# Mutating an antibody Fv against a DUF4351 domain-containing protein

This site asked a binder to handle charge, exposed backbone and hydrophobic surface at once. The target, a DUF4351 domain-containing protein from unclassified Comamonadaceae, presented an arginine-rich helix, a short loop with open peptide groups, and further helices mixing glutamates with nonpolar side chains.

Target sequence: MTLAERSDTWAQQHQQKGEEKGGGLLLRRLLVRRFGALPSEIVAQITAATWVQLERWAERVLDAASLEEVFRP

Starting Fv: VH: QVQLQQPGAELVKPGASVKLSCKASGYTFTDTIIHWVKQRPGRGLEWIGRIDAEFGVTAYNEKFKSKATLQVDKPSSTAYMQLSSLTSEDSAVYYCARDDFDDNLAFDYWGQGTTLTVSS VL: QAVVTQESALTTSPGETVTLTCRSSTGAVGRFQSANWVQEKPDHLFTGLIGGTSNRVPGVPARFSGSLIGDKAALTITGGQTEDEAIYFCALQYNRPPVFGGGTKLTVL

The predicted pose of the binder on its target:
């Protein structure tokens, strides 16, 4: 792996982390509006989530009846 | 330093309405949610409702939906609760409390409470 | 509607560890419920202690901690002090409006 390839990978990882952080904050705001204050364990789970997980949970927030339904496997 | 300022007392007659205020200072008002809580002696604490200070979105305890109306005034950093059709059952201490939405800390700072007396 | 139950009164001594509990009538307090702990001192002085079950409000002394113990939310005061004499309320929330417990009066002798 060249220095240029390593630099590009590093930049892509940082951009993805920034997008996931922003998506996590948005998801938290949606969840609080629907379900109220979140347990710290759920906040930690959102903070550690990948974009794929965040998209899945965000789509579920529209129709879920509970936090438990949002975060089902 | 975070402060929520409430008037100490209100005296009103049965059947009237009252609008209780909660003025926030020491932080960015629109980043938070304001809760309202009722306390009567021997009855503990009852949650009335909450309002998102940025968007004005509300949620209410079903028990209080026809009694309480929550509003915010963003320019003055002030939350309001209007109580209608007052009876002696509405005599209580009413608190506003902050929810630090971004830090996930509900009820972290409280106003000193307004003592509402409904008396003929 | 859920009922949130707390011990009505507890007594401790300076330096002792005391645990207050918060139980829901609708089942176990688990990872999908949020517990908040608030202290009331004389003249209606309310202070938030714990949010999200385990997050300490900034400025709250480290002797206060929140957790889940069994099927209940818990507030533990490690090495209690005389100024900790107060009424402690919990509020539980899960897909519904928060519900406050009746409060625990803690006496420190």
């Amino acid at each position: 792996m060249t220095l240029a390839e390593r630099s590009d990978t590093w930049a892509q990882q940082h951009q993805q982390k920034g997008e996931e952080k922003g998506g996590g904050l948005l998801l938290r705001r949606l969840l609080v509006r629907r379900f109220g204050a979140l347990p710290s364990e759920i906040v930690a789970q959102i903070t550690a989530a990948t974009w794929v997980q965040l998209e899945r949970w965000a789509e579920r927030v529209l129709d879920a009846a509970s936090l438990e339904e949002v975060f089902r496997p | 330093q975070v402060q929520l300022q409430q008037p100490g007392a209100e005296l009103v007659k049965p059947g009237a309405s009252v609008k209780l205020s909660c003025k926030a200072s020491g932080y960015t008002f629109t980043d938070t949610i304001i809760h309202w809580v009722k306390q009567r002696p021997g009855r503990g604490l009852e949650w009335i409702g909450r309002i998102d200070a940025e968007f004005g979105v509300t949620a209410y305890n079903e028990k209080f939906k026809s009694k309480a109306t929550l509003q915010v005034d963003k320019p003055s950093s002030t939350a309001y609760m209007q109580l209608s059709s007052l009876t002696s059952e509405d005599s209580a201490v009413y608190y506003c409390a902050r929810d630090d939405f971004d830090d996930n800390l509900a009820f972290d700072y409280w106003g000193q409470g307004t003592t509402l007396t409904v008396s003929s | 509607q859920a009922v949130v139950t707390q011990e009505s009164a507890l007594t401790t001594s300076p330096g002792e560890t005391v645990t207050l509990t918060c139980r829901s009538s609708t089942g176990a307090v688990g990872r999908f419920q949020s517990a908040n702990w608030v202290q009331e001192k004389p003249d209606h002085l309310f202070t938030g202690l714990i949010g999200g079950t385990s997050n300490r409000v900034p400025g709250v002394p480290a002797r206060f901690s929140g957790s889940l113990i069994g099927d209940k939310a818990a507030l533990t005061i490690t090495g209690g002090q005389t100024e900790d004499e107060a009424i402690y309320f919990c509020a539980l929330q899960y897909n519904r409006p928060p519900v406050f417990g009746g409060g625990t009066k803690l006496t420190v002798l």

All structures and binding effects here were model predictions, and experiments might disagree. H: and L: mark the antibody's heavy and light chains, each numbered sequentially rather than by an antibody scheme; unprefixed residues belong to the target. Each round mutated the incumbent, the best design up to that point.

## Round 1: Q to D at position L:33

The Q to D variant was predicted to keep the incumbent's affinity, roughly, and was not adopted. L:Q33 in CDR-L1 only grazed P39, as did the aspartate, so the added charge apparently had little to act on.

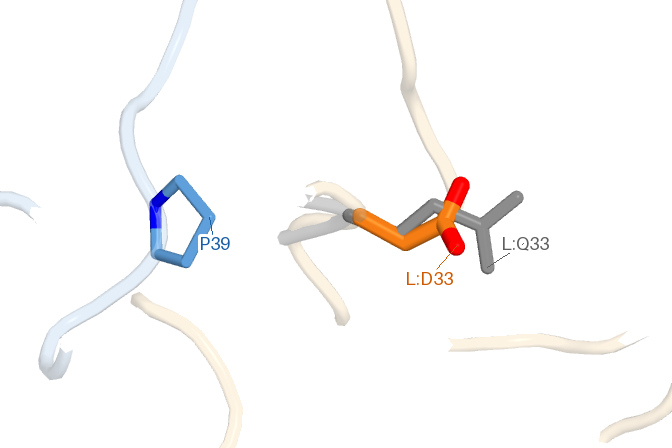
Q to D at position L:33 beside P39, with the old side chain gray, the new one orange and target residues blue. Dashes in these pictures mark polar contacts in a single prediction; only those that persist from model to model count as bonds in the text.

## Round 2: D to N at position H:102

The D to N variant probably bound about as strongly in the model, and the incumbent stayed. H:D102 in CDR-H3 had hydrogen-bonded to R28 through its backbone, whereas asparagine merely brushed R28. Neither that bond nor the negative charge seemed essential.

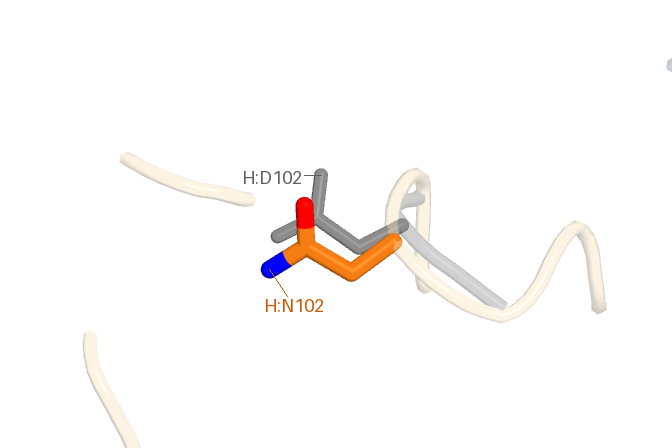
D to N at position H:102, with no target residue near enough to draw.

## Round 3: R to H at L:31, N to Y at L:55, Q to F at L:93, N to M at L:95

Assessed for binding to the target, this variant was predicted to bind less strongly than the incumbent and was dropped. L:R31 had formed a salt bridge with E41 and a hydrogen bond with Q45. L:N55 had bonded to S40, while L:Q93 and L:N95 had bonded to the backbone of A37 and L67, respectively. Trading these polar groups for rings and methionine plausibly cost bonds, but the variant had no reliable pose and no single mutation could be blamed.

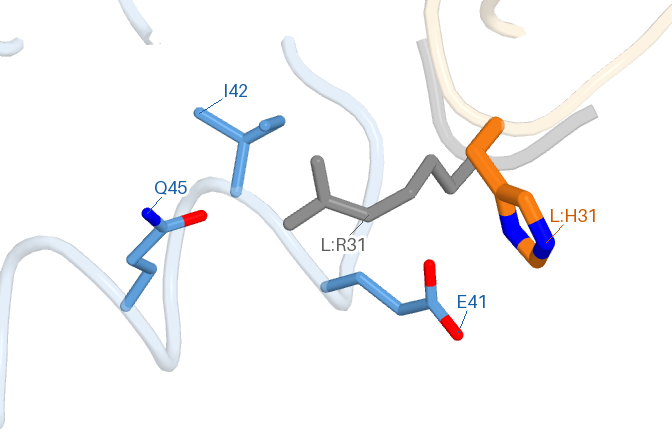
R to H at position L:31, with E41, I42 and Q45.

## Round 4: F to G at position H:101

For the F to G variant, predicted affinity stayed about level, leaving the incumbent in place. The CDR-H3 ring had lain against R28, R29 and V32; glycine instead made a backbone hydrogen bond to R33. H:D103 gained a salt bridge with R28, H:D102 met L25, and H:D52 replaced H:F55 against R33, while CDR-L3 lost some packing. This rearrangement may have offset the missing ring.

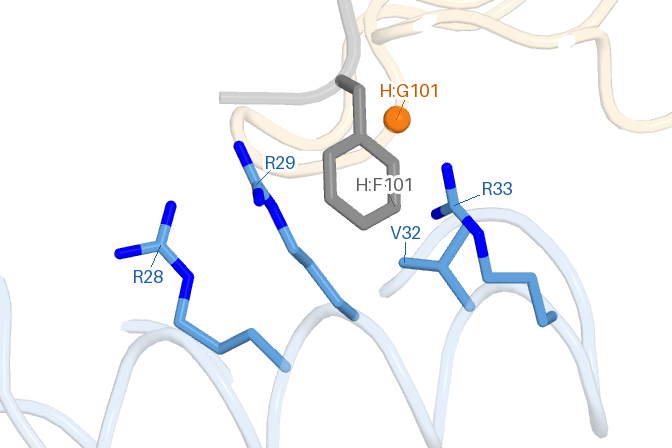
F to G at position H:101, with R28, R29, V32 and R33.

## Round 5: F to L at position H:55

The model said F to L left the interface about as strong, and the incumbent was retained. H:F55 in CDR-H2 had rested on R33. Leucine found no lasting contact, but H:V57 moved against R33, perhaps covering for it.

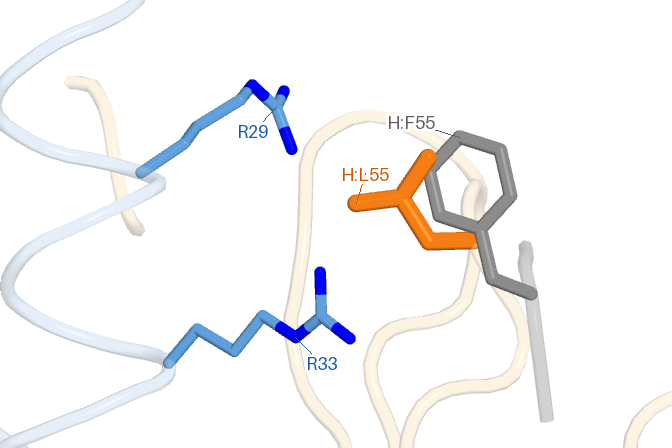
F to L at position H:55, with R29 and R33.

## Round 6: S to R at L:34, G to K at L:52, S to P at L:54, N to D at L:95

For this variant, computed affinity declined sharply, and it was discarded. L:S34 had nestled against A37, L38 and P39, and L:G52 had hydrogen-bonded to S40, backbone to backbone. L:S54 had only skimmed S40, while L:N95 had touched F35 and S66. Long side chains at the close-fitting positions may have blocked docking, and aspartate near E68 may have been repelled, but no dependable pose emerged to check either idea.

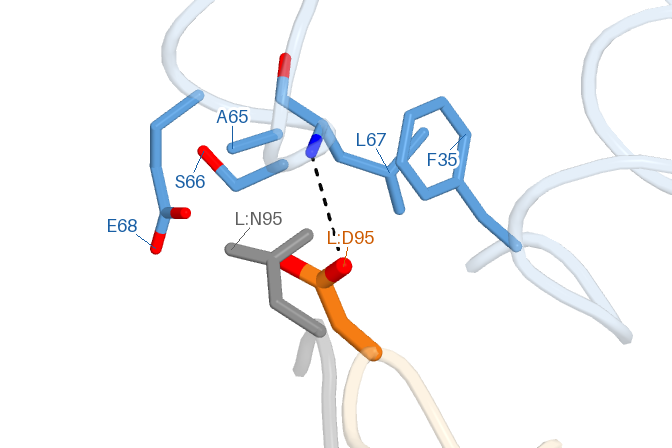
N to D at position L:95, with F35, S66, L67 and E68.

## Round 7: F to M at position L:32

The F to M variant was expected to lose affinity and was rejected. L:F32 in CDR-L1 had sat among I42, L67, E68 and F71, a largely hydrophobic patch. Methionine could not be placed with confidence. Although also nonpolar, it probably filled that space less well than a broad, rigid ring.

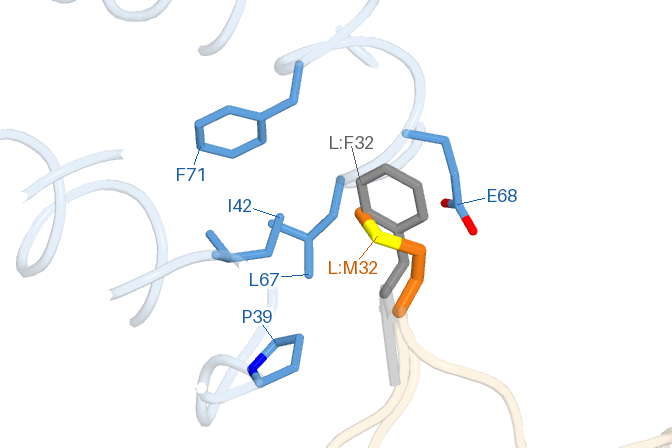
F to M at position L:32, with P39, I42, L67, E68 and F71.

## Round 8: F to I at H:55, N to R at H:104, S to G at L:34, S to R at L:54

This variant probably bound less strongly, according to the model, and was set aside. H:N104 had bonded to the L38 backbone and leaned on V43, and L:S34 had fitted against the target loop. H:F55 had touched R33, and L:S54 had hardly reached S40. Adding arginines to face an arginine-rich target or removing the serine's packing could have hurt, but the uncertain pose left the cause open.

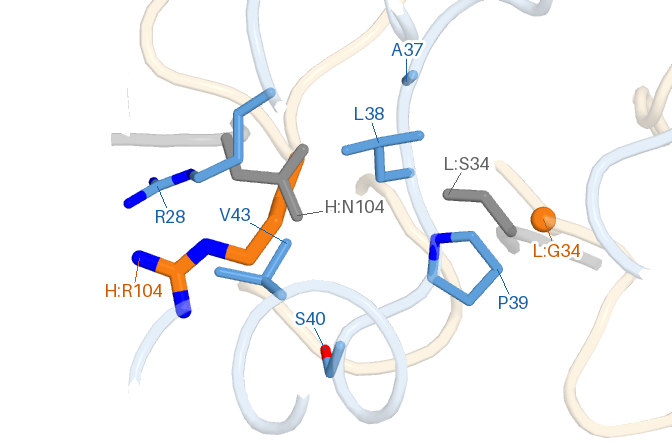
N to R at position H:104 and S to G at position L:34, with R28, A37, L38, P39, S40 and V43.

## Round 9: R to Y at L:31, S to H at L:34, G to V at L:52, Q to N at L:93

Predicted binding to the target was far weaker than the incumbent's, so these mutations were dropped. Tyrosine could not supply the L:R31 salt bridge to E41, and histidine and valine added bulk where L:S34 and L:G52 had approached P39 and S40. Asparagine shortened the side chain that had bonded to the A37 backbone. With no trustworthy pose, the separate effects remained unknown.

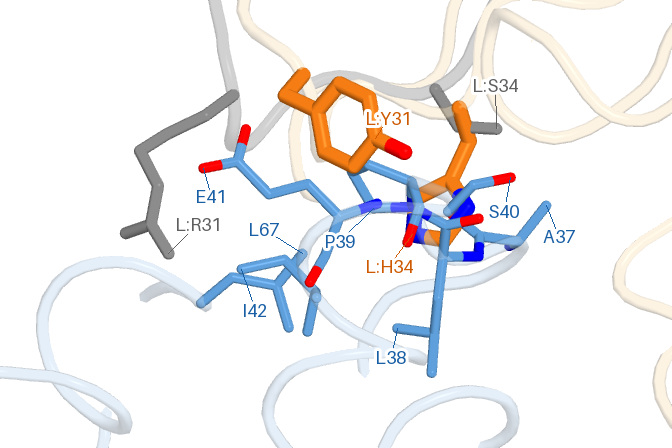
S to H at position L:34 and R to Y at position L:31, laid onto the earlier design's pose, with A37 through I42 and L67.

## Round 10: R to G at H:50, F to L at H:55, F to I at H:101, S to I at L:54

For this variant, predicted affinity relative to the incumbent fell, and it was not kept. H:R50 had hydrogen-bonded to the backbone of V32 and R33, which a glycine has no side chain to reach. That loss was a reasonable suspect, since leucine at H:55 and glycine at H:101 had each been tolerated and L:S54 was peripheral. It was not isolated, however, and the pose was unresolved.

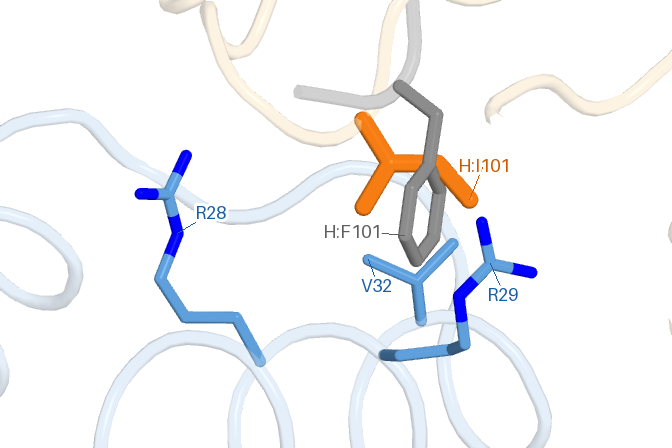
F to I at position H:101, with R28, R29 and V32.

## Round 11: D to H at position H:99

The model said D to H strengthened the interface, and the variant became the incumbent. H:D99 in CDR-H3 had made no consistent target contact, whereas histidine packed against A37. L:S34 and L:Q93 gained hydrogen bonds to the backbone of L38 and F35, respectively, although H:F55 left R33. Replacing a carboxylate with a ring likely seated the target loop more snugly.

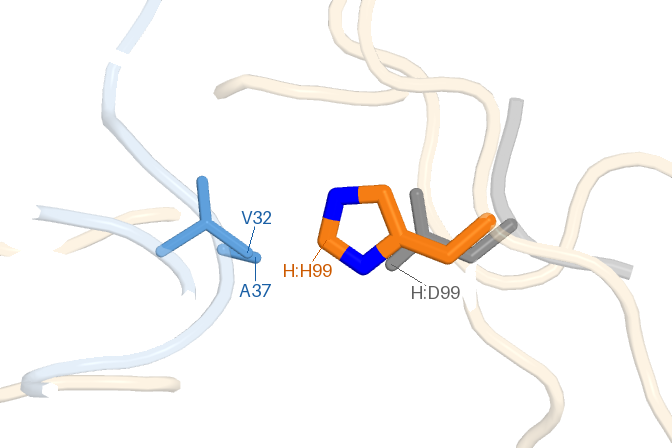
D to H at position H:99, with V32 and A37.

## Round 12: R to N at position L:31

For the R to N variant, computed affinity declined, so arginine stayed. The salt bridge to E41 and hydrogen bond to Q45 gave way to glancing contact with P39, E41 and I42. New contacts elsewhere, including an H:D52 salt bridge with R33 and an L:Y94 bond to E68, did not make up the difference. The position seemed to need arginine's reach and charge.

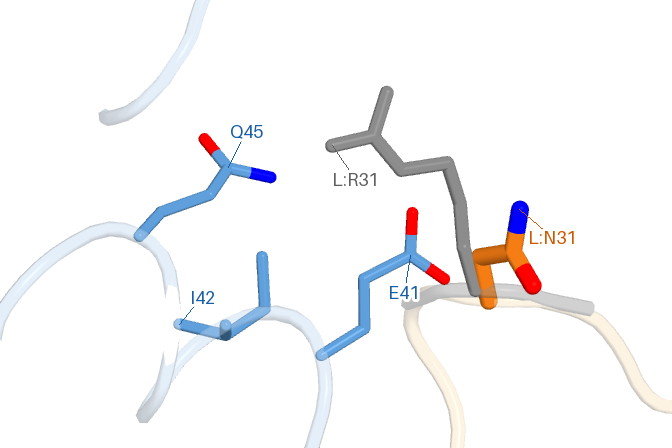
R to N at position L:31, with E41, I42 and Q45.

## Round 13: G to R at position L:52

The G to R variant was predicted to lose a great deal of affinity and was rejected. L:G52 in CDR-L2 had held its backbone against S40, and arginine yielded no credible pose. There was probably no room for a side chain, which also fitted the steep losses in variants carrying lysine or valine here.

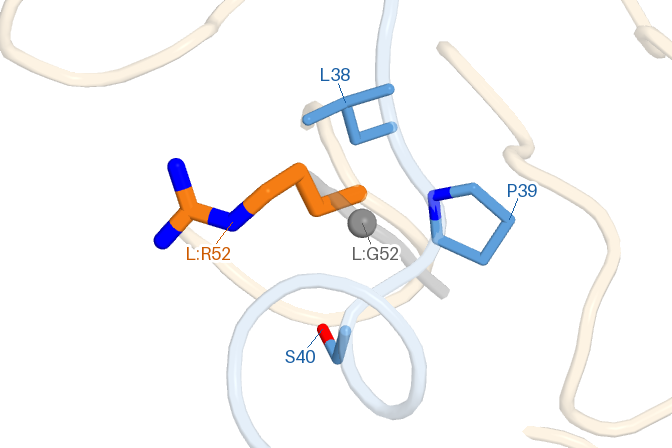
G to R at position L:52, with L38, P39 and S40.

## Round 14: E to D at H:54, V to Q at H:57, Q to N at L:93, Y to H at L:94

This variant probably bound more strongly in the model, and it took over as incumbent. L:N93 bonded to the backbone of both F35 and A37, where glutamine had been bonding to F35. L:H94 packed against and hydrogen-bonded to E68, which tyrosine had by then only skirted, and L:N95 also bonded to E68. H:D54 grazed R29 where glutamate had lacked a stable contact, and H:Q57 lay on R33 as valine had. Shorter polar groups may have suited CDR-L3, though the credit belonged to the set.

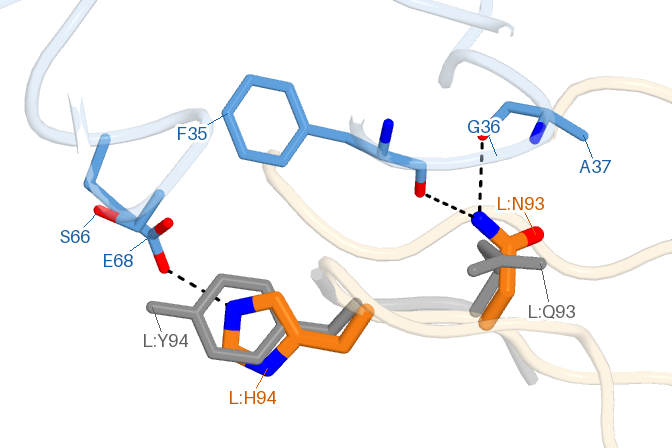
Q to N at position L:93 and Y to H at position L:94, with F35, G36, A37, S66 and E68.

## Round 15: Q to V at position L:33

When binding was assessed, the Q to V variant was predicted to bind more strongly and became the incumbent. Valine, like glutamine and the earlier aspartate, scarcely met P39, so its own contacts did not explain the gain. Elsewhere, L:F32 gained packing on F71, H:F55 met R29, and H:R50 bonded to the V32 backbone, while L:H94 lost its packing on E68. The branched side chain may have steadied CDR-L1.

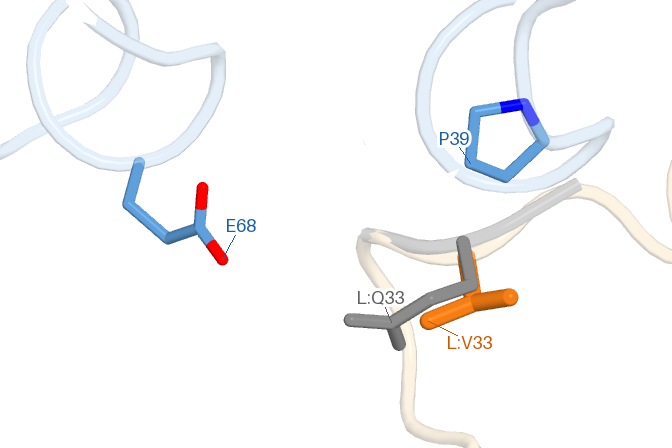
Q to V at position L:33, with P39 and E68.

## Round 16: D to E at H:54, F to I at H:101, R to K at L:31, N to Q at L:93

For this variant, modelled affinity fell, and the incumbent stood. L:K31 still touched E41 but lacked the salt bridge and the Q45 bond, and L:Q93 kept the A37 backbone bond but not the F35 one. H:I101 retained only R29, losing R28 and V32, and H:E54 drifted off R29. H:N104 gained packing on L38. Conservative swaps thus shed several contacts, with no one mutation shown to be responsible.

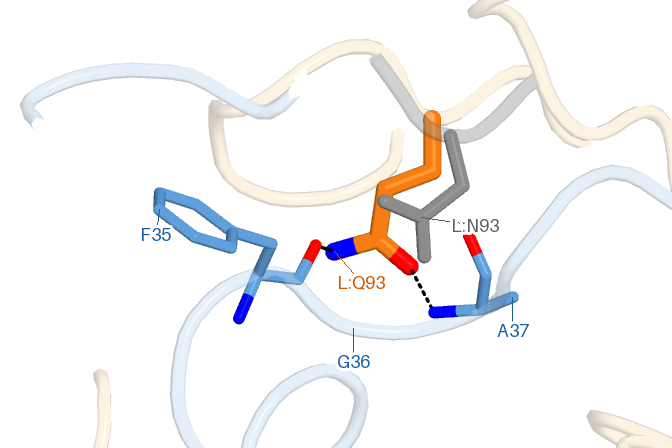
N to Q at position L:93, with F35, G36 and A37.

## Round 17: F to L at position H:101

The model said F to L left the interface essentially intact, and the incumbent was kept. Leucine preserved the backbone bond to R28 and the packing on R29 and V32, though H:F55 slipped off R29. As glycine had suggested, this position did not seem to need an aromatic ring.

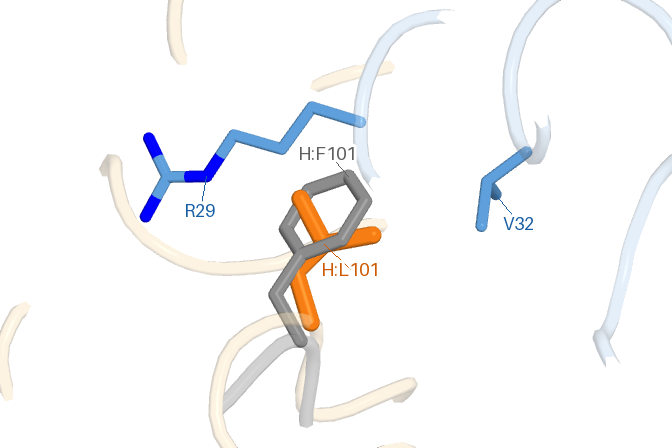
F to L at position H:101, with R29 and V32.

## The resulting design

The best design came from round 15 and carried H:D54, H:Q57, H:H99, L:V33, L:N93 and L:H94. It was predicted to bind far better than the starting Fv, with moderate confidence in the modelled interface.

Final Fv: VH: QVQLQQPGAELVKPGASVKLSCKASGYTFTDTIIHWVKQRPGRGLEWIGRIDADFGQTAYNEKFKSKATLQVDKPSSTAYMQLSSLTSEDSAVYYCARHDFDDNLAFDYWGQGTTLTVSS VL: QAVVTQESALTTSPGETVTLTCRSSTGAVGRFVSANWVQEKPDHLFTGLIGGTSNRVPGVPARFSGSLIGDKAALTITGGQTEDEAIYFCALNHNRPPVFGGGTKLTVL

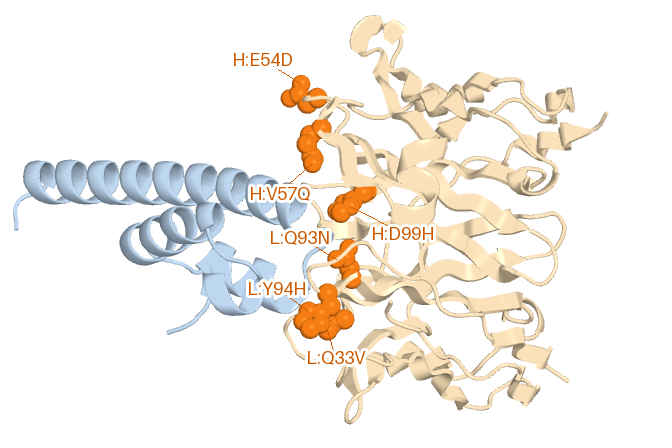
The whole final complex, with the target pale blue, the binder pale orange and side chains differing from the start as orange spheres.

## What the target wanted

The predictions favored a close fit along F35 to S40: glycine at L:52, histidine against A37 at H:99 and, less certainly, small serine at L:34. They also favored phenylalanine at L:32 for the hydrophobic patch and arginine at L:31 for E41 and Q45. H:R50, H:N104, L:N93 and L:N95 supplied hydrogen bonds to the target backbone, and L:H94 engaged E68, though none was tested alone. Valine at L:33 appeared to help indirectly.

H:55, H:101 and H:102, facing the arginine-rich helix, tolerated the single substitutions tried. The changes to avoid, by these predictions, were adding bulk at L:52, removing the ring at L:32 and shortening or neutralizing L:31.